# Designing a minibinder against an Smr domain-containing protein

The target was an Smr domain-containing protein from Gammaproteobacteria, and the sequence used may represent one domain of it. The binding site centred on a β-strand, flanked by the face of a helix and by loops. All structures and binding outcomes described here were computed, and none came from an experiment.

Target sequence: MPLLNEDGPTRYARDDVSTYEVKRLRRGVYVPDVFLDMHGMTQQEAKRELGAMIAYCIKNEISCACVQHGIGKHILKQKAPLWLAQHPDVMAFHQAPLEFGGDGALLVLLSIPEK

Starting minibinder, 88 residues: MVKFMLLVNGEIYKAEISRESVREIKKAFQGVLEGKISAKEAREEMRKILEKNGVSSEDAIEKILERIAKNSPKPKEYLKVLKEILSQ

Predicted complex (target, then binder):
């Protein structure tokens, strides 16, 4: 279950992923090569596009993406972490650094299968 | 290369823009903020940069510039500059 509540920034690590990877995401060590902006999308569209984004990243061997969902109590801010945590190829995510959207976005680390 | 995926006029739009071009656009935003170039000069520079990267629709250009401004260390300031640029 990802941390979505008042305990600070949204963050998550899959059970087999070290919490050091979450620290690396927070510190900006991983620079995203894909930006998905979900502003204006319905929940159904956003869920579909998240899946498409992950598939694109895996196909192109991209290990870090940024998902921009909005700030405050926006429904996609609440839903996107839950959808991402359900996807087997999502290793970790953390609230993005300011230059990638801050509280309105997540940096997502993806597992890249061997060729 | 940096991939952007966002809504333009209610449709999913996808563009690939070089990291160098993203940096150049941010420098142009900063240049207007510092008074080193005009909003008109910045608009022409940013249009040329985005056209070089395959982004030529005016609506797509606006949305991409807005996203770049929001993905900056100074999002409120860059968005104000964007308003000036788009009014040219």
């Amino acid at each position: 279950m990802p941390l979505l509540n008042e305990d600070g920034p949204t963050r998550y690590a899959r059970d087999d992923v070290s919490t050091y990877e979450v620290k690396r995401l927070r510190r900006g060590v991983y620079v995203p090569d894909v930006f998905l902006d979900m502003h204006g999308m319905t929940q159904q569209e956003a869920k579909r596009e998240l899946g498409a984004m992950i598939a694109y990243c895996i196909k192109n061997e991209i290990s870090c993406a940024c998902v921009q969902h909005g700030i405050g109590k926006h429904i996609l801010k609440q839903k996107a972490p839950l959808w991402l945590a359900q996807h087997p190829d999502v290793m970790a995510f953390h609230q993005a650094p300011l230059e990638f959207g801050g509280d309105g976005a997540l940096l997502v680390l993806l597992s890249i299968p061997e060729k | 290369m940096v991939k952007f995926m966002l809504l333009v006029n209610g449709e999913i739009y996808k563009a690939e823009i070089s990291r160098e071009s993203v940096r150049e656009i941010k420098k142009a935003f900063q240049g207007v903020l510092e008074g080193k170039i005009s909003a008109k000069e910045a608009r022409e520079e940013m249009r040329k940069i985005l056209e070089k990267n395959g982004v030529s629709s005016e609506d797509a250009i606006e949305k991409i510039l807005e996203r770049i401004a929001k993905n900056s260390p100074k999002p409120k300031e860059y968005l104000k500059v964007l308003k000036e640029i788009l009014s040219q």

In the starting model, the binder's first strand paired with the target's strand, with Lys3 and Met5 making backbone hydrogen bonds to target Asp33, Phe35 and Asp37. The binder's second strand reached the target helix, while its third helix and the following loop met target Asp37, Gln68 and Phe100.

Each candidate was made by replacing binder residues in the parent, meaning the best design at that point, and was judged against it.

## The binder's strands and the target helix

Tyrosine in place of Lys14, on the second strand, left predicted binding about the same. The lysine had made no lasting contact, whereas the tyrosine lay against target Glu49 and hydrogen-bonded to it, and binder Met5 also reached target Ala52. The added contacts brought no clear advantage, so the starting design remained the parent.

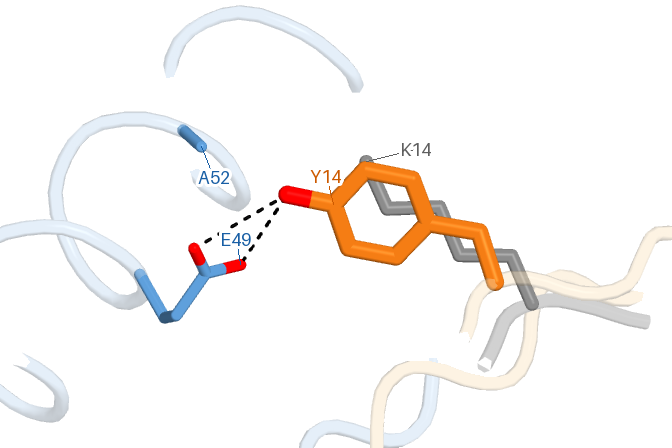
Tyrosine (orange) in place of binder Lys14 (gray), with target Glu49 and Ala52 in blue. These views use one predicted model apiece and draw its polar contacts as dashes; a bond that most other predictions lack is treated as absent in the text.

Phenylalanine in place of Lys3, valine in place of Met5 and arginine in place of Ile12 together gave a large predicted loss. In the parent, these strand residues had covered a mostly hydrophobic surface: Lys3 touched target Val34 and Tyr56, Met5 touched those as well as Leu36 and Met53, and Ile12 rested on target Met41 and Glu49. The candidate could not be placed reliably on the target and was dropped. Disturbed packing was a plausible cause, but no single replacement could be blamed.

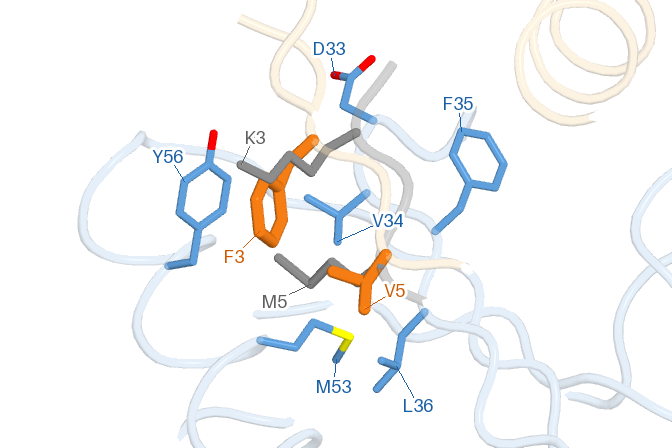
Valine in place of binder Met5 and phenylalanine in place of Lys3, with target Val34, Leu36, Met53 and Tyr56.

Lysine in place of Leu7, on the first strand, was predicted to boost binding. Like the leucine, it lay against target Gly40 and Met41, but it added a hydrogen bond to the Gly40 backbone and a salt bridge to target Glu45. Binder Lys14 also gained a salt bridge to target Glu49. Lysine probably suited this spot because its hydrocarbon stem preserved the packing while its charged tip reached polar partners. This candidate became the parent.

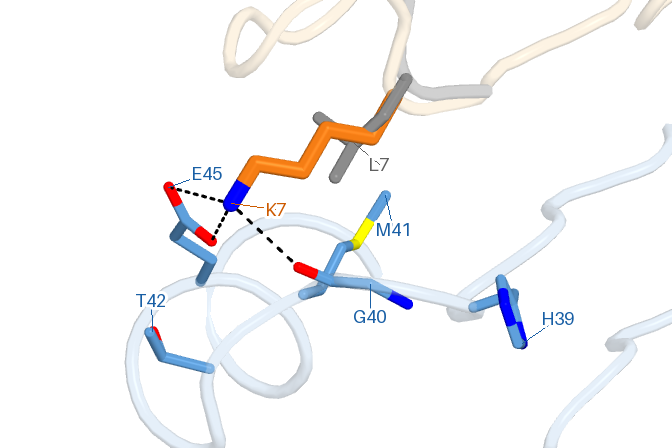
Lysine in place of binder Leu7, with target Gly40, Met41 and Glu45.

With valine in place of Lys3, predicted affinity hardly moved. Valine kept the first strand's backbone bonds to target Asp33 and Phe35 and its contact with Val34 and Tyr56, suggesting that a positive charge was dispensable here. Among other shifts, binder Lys14 traded its salt bridge to target Glu49 for contact with Tyr56. The parent was retained.

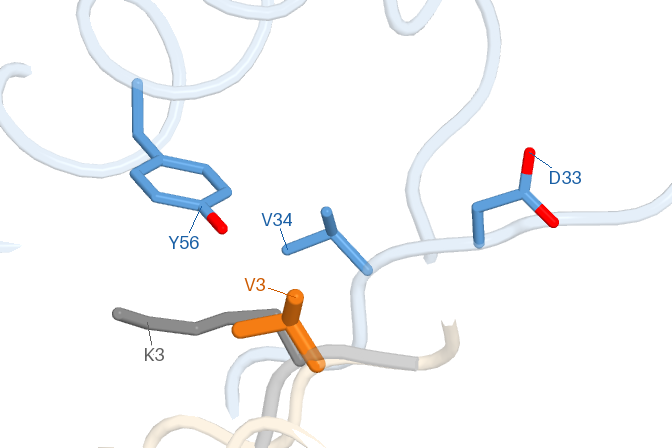
Valine in place of binder Lys3, with target Asp33, Val34 and Tyr56.

Isoleucine in place of Leu6, also on the first strand, made the design less likely to bind, by the model. Leucine had only grazed target Asp37 and Met41. Isoleucine pressed against Asp37, while binder Pro75 lost contact with target Leu98. Branching close to the backbone may have fitted poorly beside the aspartate, though the contacts gave no clear explanation. Leu6 stayed.

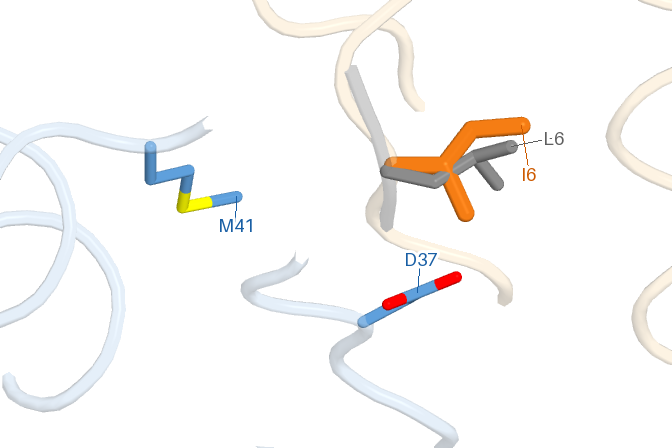
Isoleucine in place of binder Leu6, with target Asp37 and Met41.

## The flanks of the paired strands

Phenylalanine in place of Pro75, in the fourth helix, made little predicted difference. Either side chain touched target Leu98. Elsewhere, binder Met5 gained contact with target Ala52, and binder Arg67 exchanged its salt bridge to target Asp37 for contact with Phe35. The larger hydrophobic group offered no evident net benefit and was not kept.

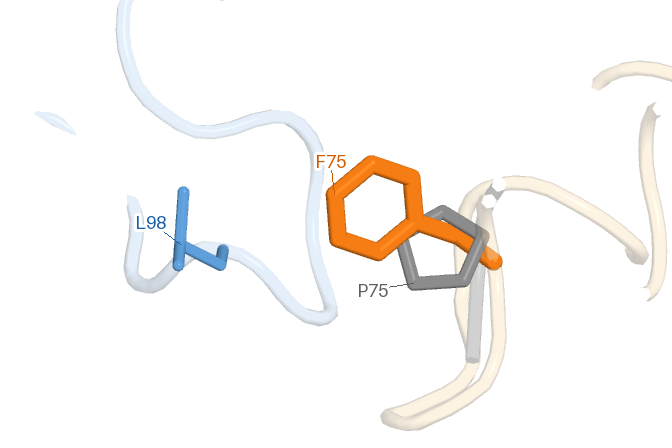
Phenylalanine in place of binder Pro75, with target Leu98.

Tyrosine in place of Glu16, on the second strand, decreased predicted affinity. The glutamate had hydrogen-bonded to target Tyr56, whereas the new ring merely leaned on it, and binder Pro75 lost contact with target Leu98. A carboxylate is a good acceptor for a tyrosine hydroxyl, and ring packing apparently did not make up for that bond. Glu16 was retained.

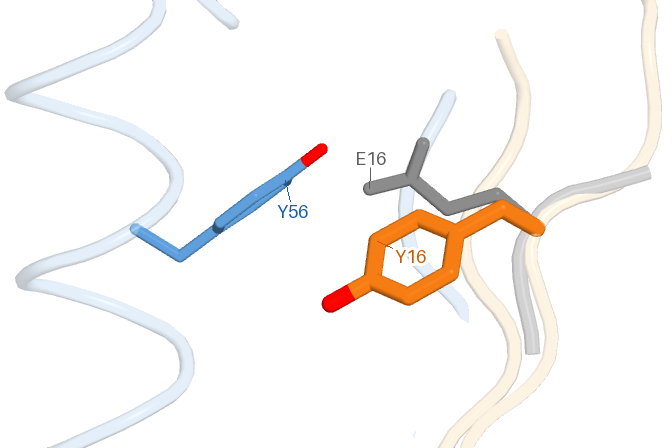
Tyrosine in place of binder Glu16, with target Tyr56.

Tyrosine in place of Lys14, now tried on the parent carrying Lys7, produced a predicted gain. The salt bridge to target Glu49 gave way to a hydrogen bond and packing with the same residue. Binder Met5 reached target Ala52, and binder Pro75 parted from target Leu98, so losing that contact did not by itself signal a poorer design. Only Lys7 distinguished this background from the one in which the replacement had been neutral. The benefit therefore seemed to depend on it, although the tyrosine's contacts did not show why. Tyr14 was carried forward.

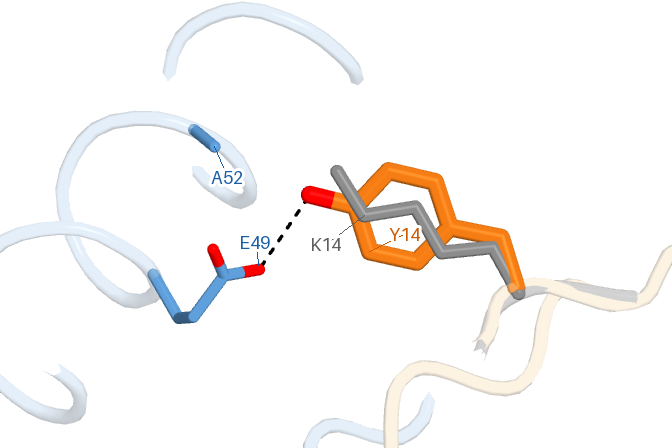
Tyrosine in place of binder Lys14, with target Glu49 and Ala52.

## Around target Phe35 and Asp37

Arginine in place of Asn71, in the loop after the third helix, was predicted to diminish binding. Both side chains touched target Phe35 and Phe100, but only asparagine hydrogen-bonded to target Gln68. Its short amide probably sat at a distance that the much longer arginine could not match. The parent kept Asn71.

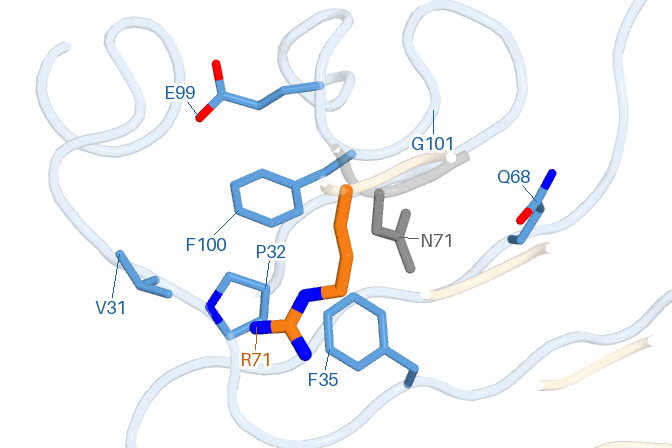
Arginine in place of binder Asn71, with target Phe35, Gln68 and Phe100.

Valine in place of Lys3, arginine in place of Lys63 and leucine in place of Ile64 together increased predicted affinity. Val3 preserved the strand pairing. In the third helix, Arg63 formed a salt bridge to target Asp37 where lysine had had no stable partner, while position 64 made no lasting target contact before or after. Binder Leu6 also settled against target Asp37, and binder Tyr14 let go of target Glu49. The new salt bridge was an appealing explanation, but its share was not isolated. All three replacements entered the parent.

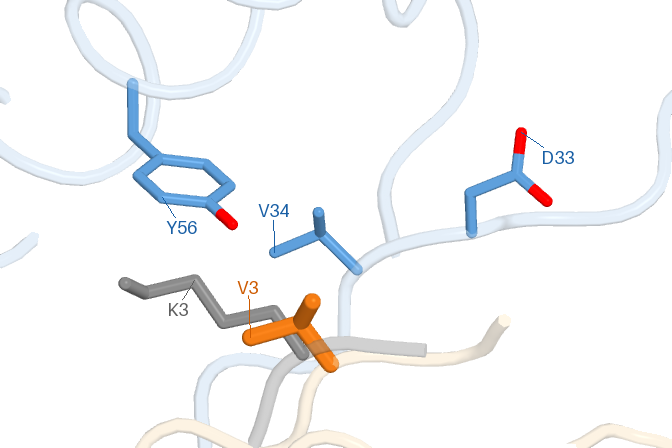
Valine in place of binder Lys3, with target Asp33, Val34 and Tyr56.

Tyrosine in place of Phe4, on the first strand, left the design about as likely to bind, by the model. The ring still rested on target Phe35, and binder Val3 and Asn71 picked up contacts with target Val34 and Phe35, respectively. The extra hydroxyl found no hydrogen-bond partner on the target and seemed merely tolerated. Phe4 remained.

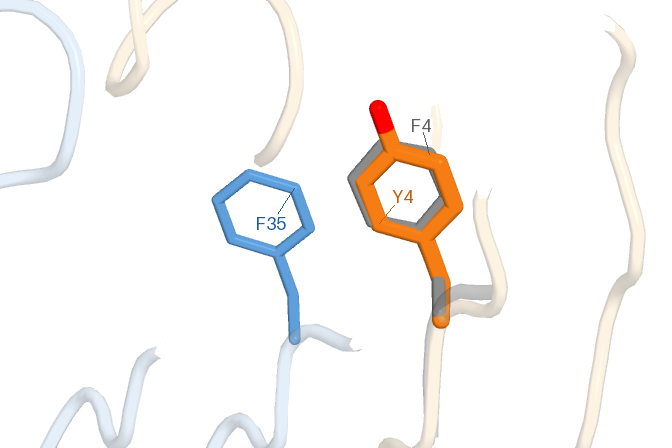
Tyrosine in place of binder Phe4, with target Phe35.

Glutamate in place of Arg63 brought a predicted loss. The salt bridge from the third helix position to target Asp37 disappeared, and the glutamate found no steady partner. Neighbouring binder Arg67 also lost its hydrogen bond and packing with target Gln68. The result was consistent with a preference for positive over negative charge near the aspartate, and Arg63 was kept.

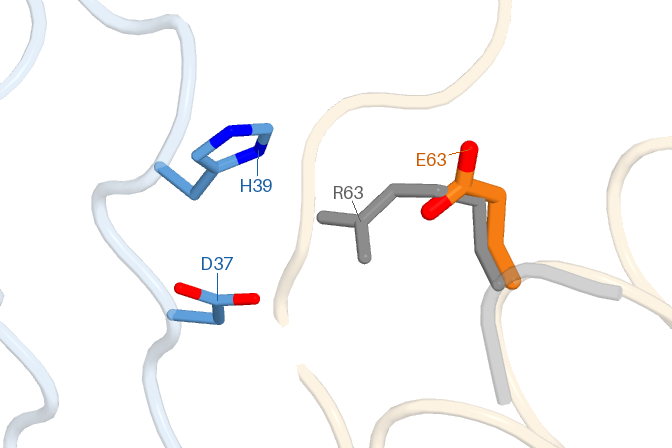
Glutamate in place of binder Arg63, with target Asp37 and His39.

With asparagine in place of Val2 and lysine in place of Pro73, the model judged the design more likely to bind. Asn2, on the first strand, touched target Phe35 as valine had. In the loop before the fourth helix, proline had only brushed target Leu98 and Glu99, whereas lysine lay against Glu99. Binder Asn71 gained contact with target Phe35, while binder Tyr14 left target Tyr56 and binder Arg19 lost its bond to the target Pro32 backbone. Charge attraction or a more flexible loop may have helped, but no salt bridge appeared at Lys73 and neither replacement was tested alone. Both were carried forward.

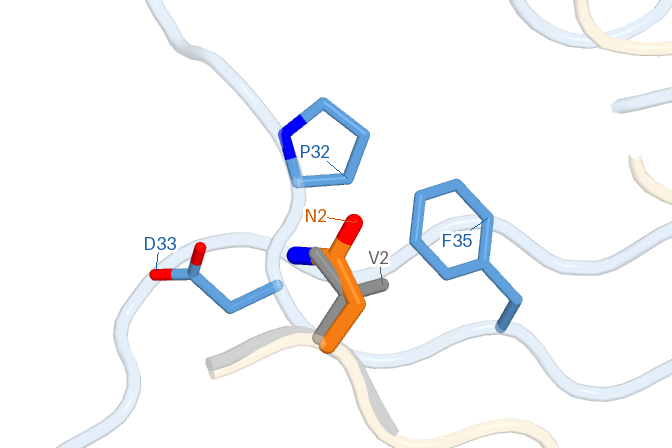
Asparagine in place of binder Val2, with target Pro32, Asp33 and Phe35.

## The first strand and the binder's helices

Arginine in place of Met5, tyrosine in place of Lys7 and histidine in place of Arg63 sharply decreased predicted affinity. No dependable bound arrangement emerged, so only the old contacts could be examined. The replacements removed the side chains that had formed salt bridges to target Glu45 and Asp37, and put a charge where methionine had lain among target Val34, Leu36, Met53 and Tyr56. Any of these changes could have contributed, and the candidate was discarded.

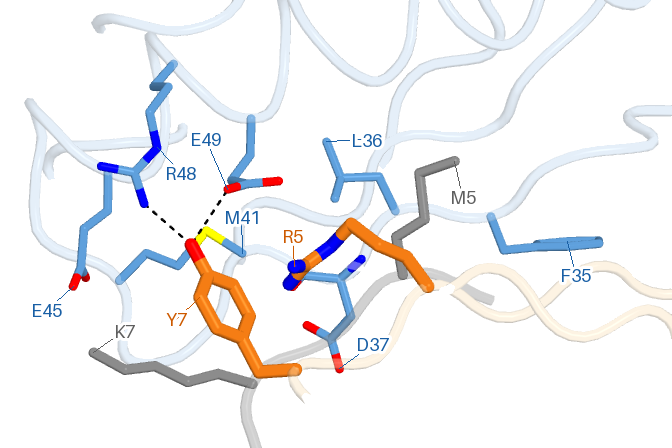
Arginine in place of binder Met5 and tyrosine in place of Lys7, with target Leu36, Asp37, Met41 and Glu45.

Tryptophan in place of Phe4 was predicted to diminish binding greatly. The new ring still touched target Phe35, so the contacts did not explain the drop. Since tyrosine had been tolerated, the fused rings may simply have been too bulky for this strand position. The parent was unchanged.

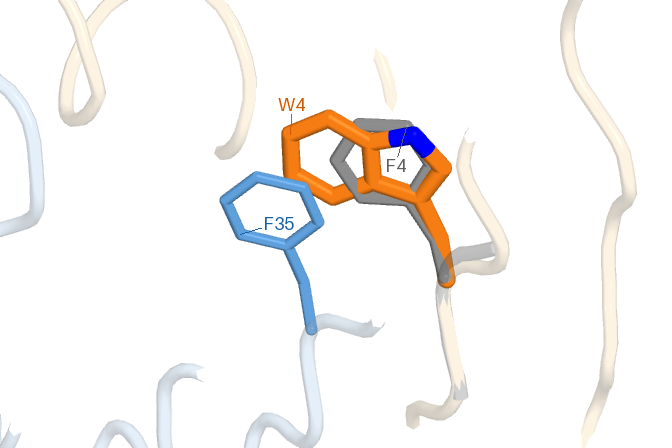
Tryptophan in place of binder Phe4, with target Phe35.

Tyrosine in place of Val3, combined with valine in place of Met5, held predicted affinity about level. The backbone pairing survived. Val5 touched target Leu36 but lacked methionine's reach to Val34, Met53 and Tyr56, while Tyr3 covered target Val34 and Tyr56 and may have compensated. Valine at position 5 was thus acceptable in at least one setting. That cast some suspicion on Arg12 in the earlier candidate containing Val5, although the two also differed elsewhere. Neither replacement was adopted.

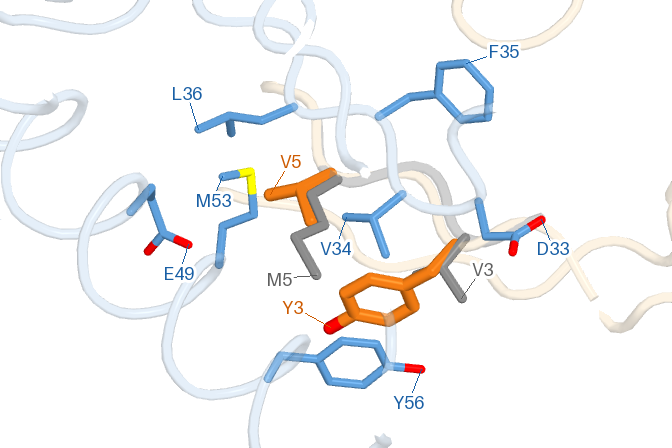
Valine in place of binder Met5 and tyrosine in place of Val3, with target Val34, Leu36, Met53 and Tyr56.

Tyrosine in place of Pro75 gave neither a clear predicted gain nor a loss. Proline had touched target Leu98 in this parent, whereas tyrosine made no persistent contact, and binder Ser72 gained a backbone hydrogen bond to target Glu99. As with phenylalanine, the side chain at this fourth-helix position appeared to matter little. Pro75 stayed.

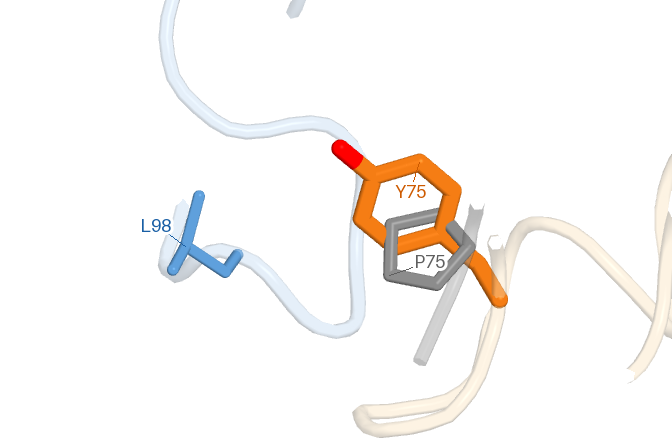
Tyrosine in place of binder Pro75, with target Leu98.

Leucine in place of Met1, isoleucine in place of Phe4 and tyrosine in place of Arg63 made the design far less likely to bind, by the model. The terminal Met1 had scarcely reached target Asp33, but Phe4 had rested on target Phe35 and Arg63 had paired with target Asp37. The candidate's position on the target was too uncertain to assign new contacts. Losing the aromatic packing and the salt bridge was a plausible cause, though the effects could not be separated. The parent was retained.

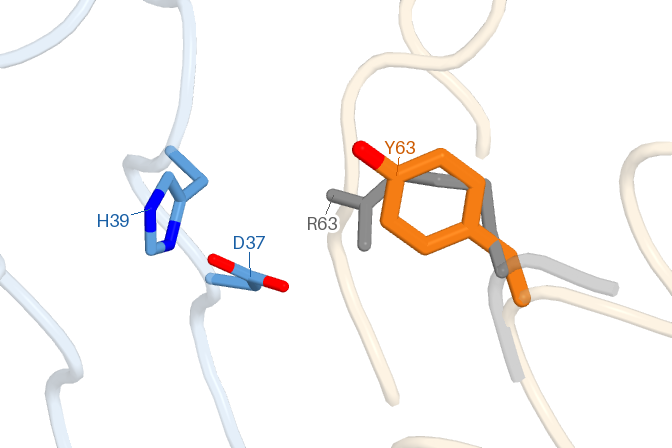
Tyrosine in place of binder Arg63, with target Asp37 and His39.

## The whole interface

The best design carried Asn2, Val3, Lys7, Tyr14, Arg63, Leu64 and Lys73. It showed a large predicted gain over the start, and its interface was modelled with confidence.

Final sequence: MNVFMLKVNGEIYYAEISRESVREIKKAFQGVLEGKISAKEAREEMRKILEKNGVSSEDAIERLLERIAKNSKKPKEYLKVLKEILSQ

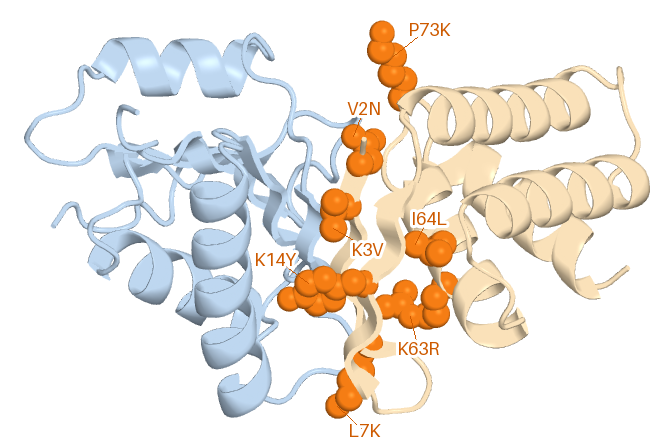
The whole final complex, with the target in pale blue, the binder in pale orange and the side chains that differ from the start as orange spheres.

The predictions favored a binder whose first strand paired, through the backbone at positions 3 and 5, with target Asp33, Phe35 and Asp37. Position 3 accepted several side chains. Binder Met5 covered the hydrophobic patch of target Val34, Leu36, Met53 and Tyr56, although Val5 together with Tyr3 did about as well. Position 4 suited a single aromatic ring against target Phe35.

Around this core, the predictions favored long, positively charged side chains facing acidic ones. The clearest case was binder Lys7 at target Glu45, followed by binder Arg63 at target Asp37, with weaker evidence for binder Lys73 at target Glu99. They also favored keeping the hydrogen bonds from binder Glu16 to target Tyr56 and from binder Asn71 to target Gln68. Binder Tyr14 helped in one background but had no steady target contact in the final model, and aromatic rings at position 75 added nothing evident.

The single replacements to avoid, by the model, were tryptophan at position 4 above all, then isoleucine at 6, tyrosine at 16, glutamate at 63 and arginine at 71. Candidates with arginine at the hydrophobic positions 5 or 12 also showed large predicted losses, but that caution rested only on combined replacements.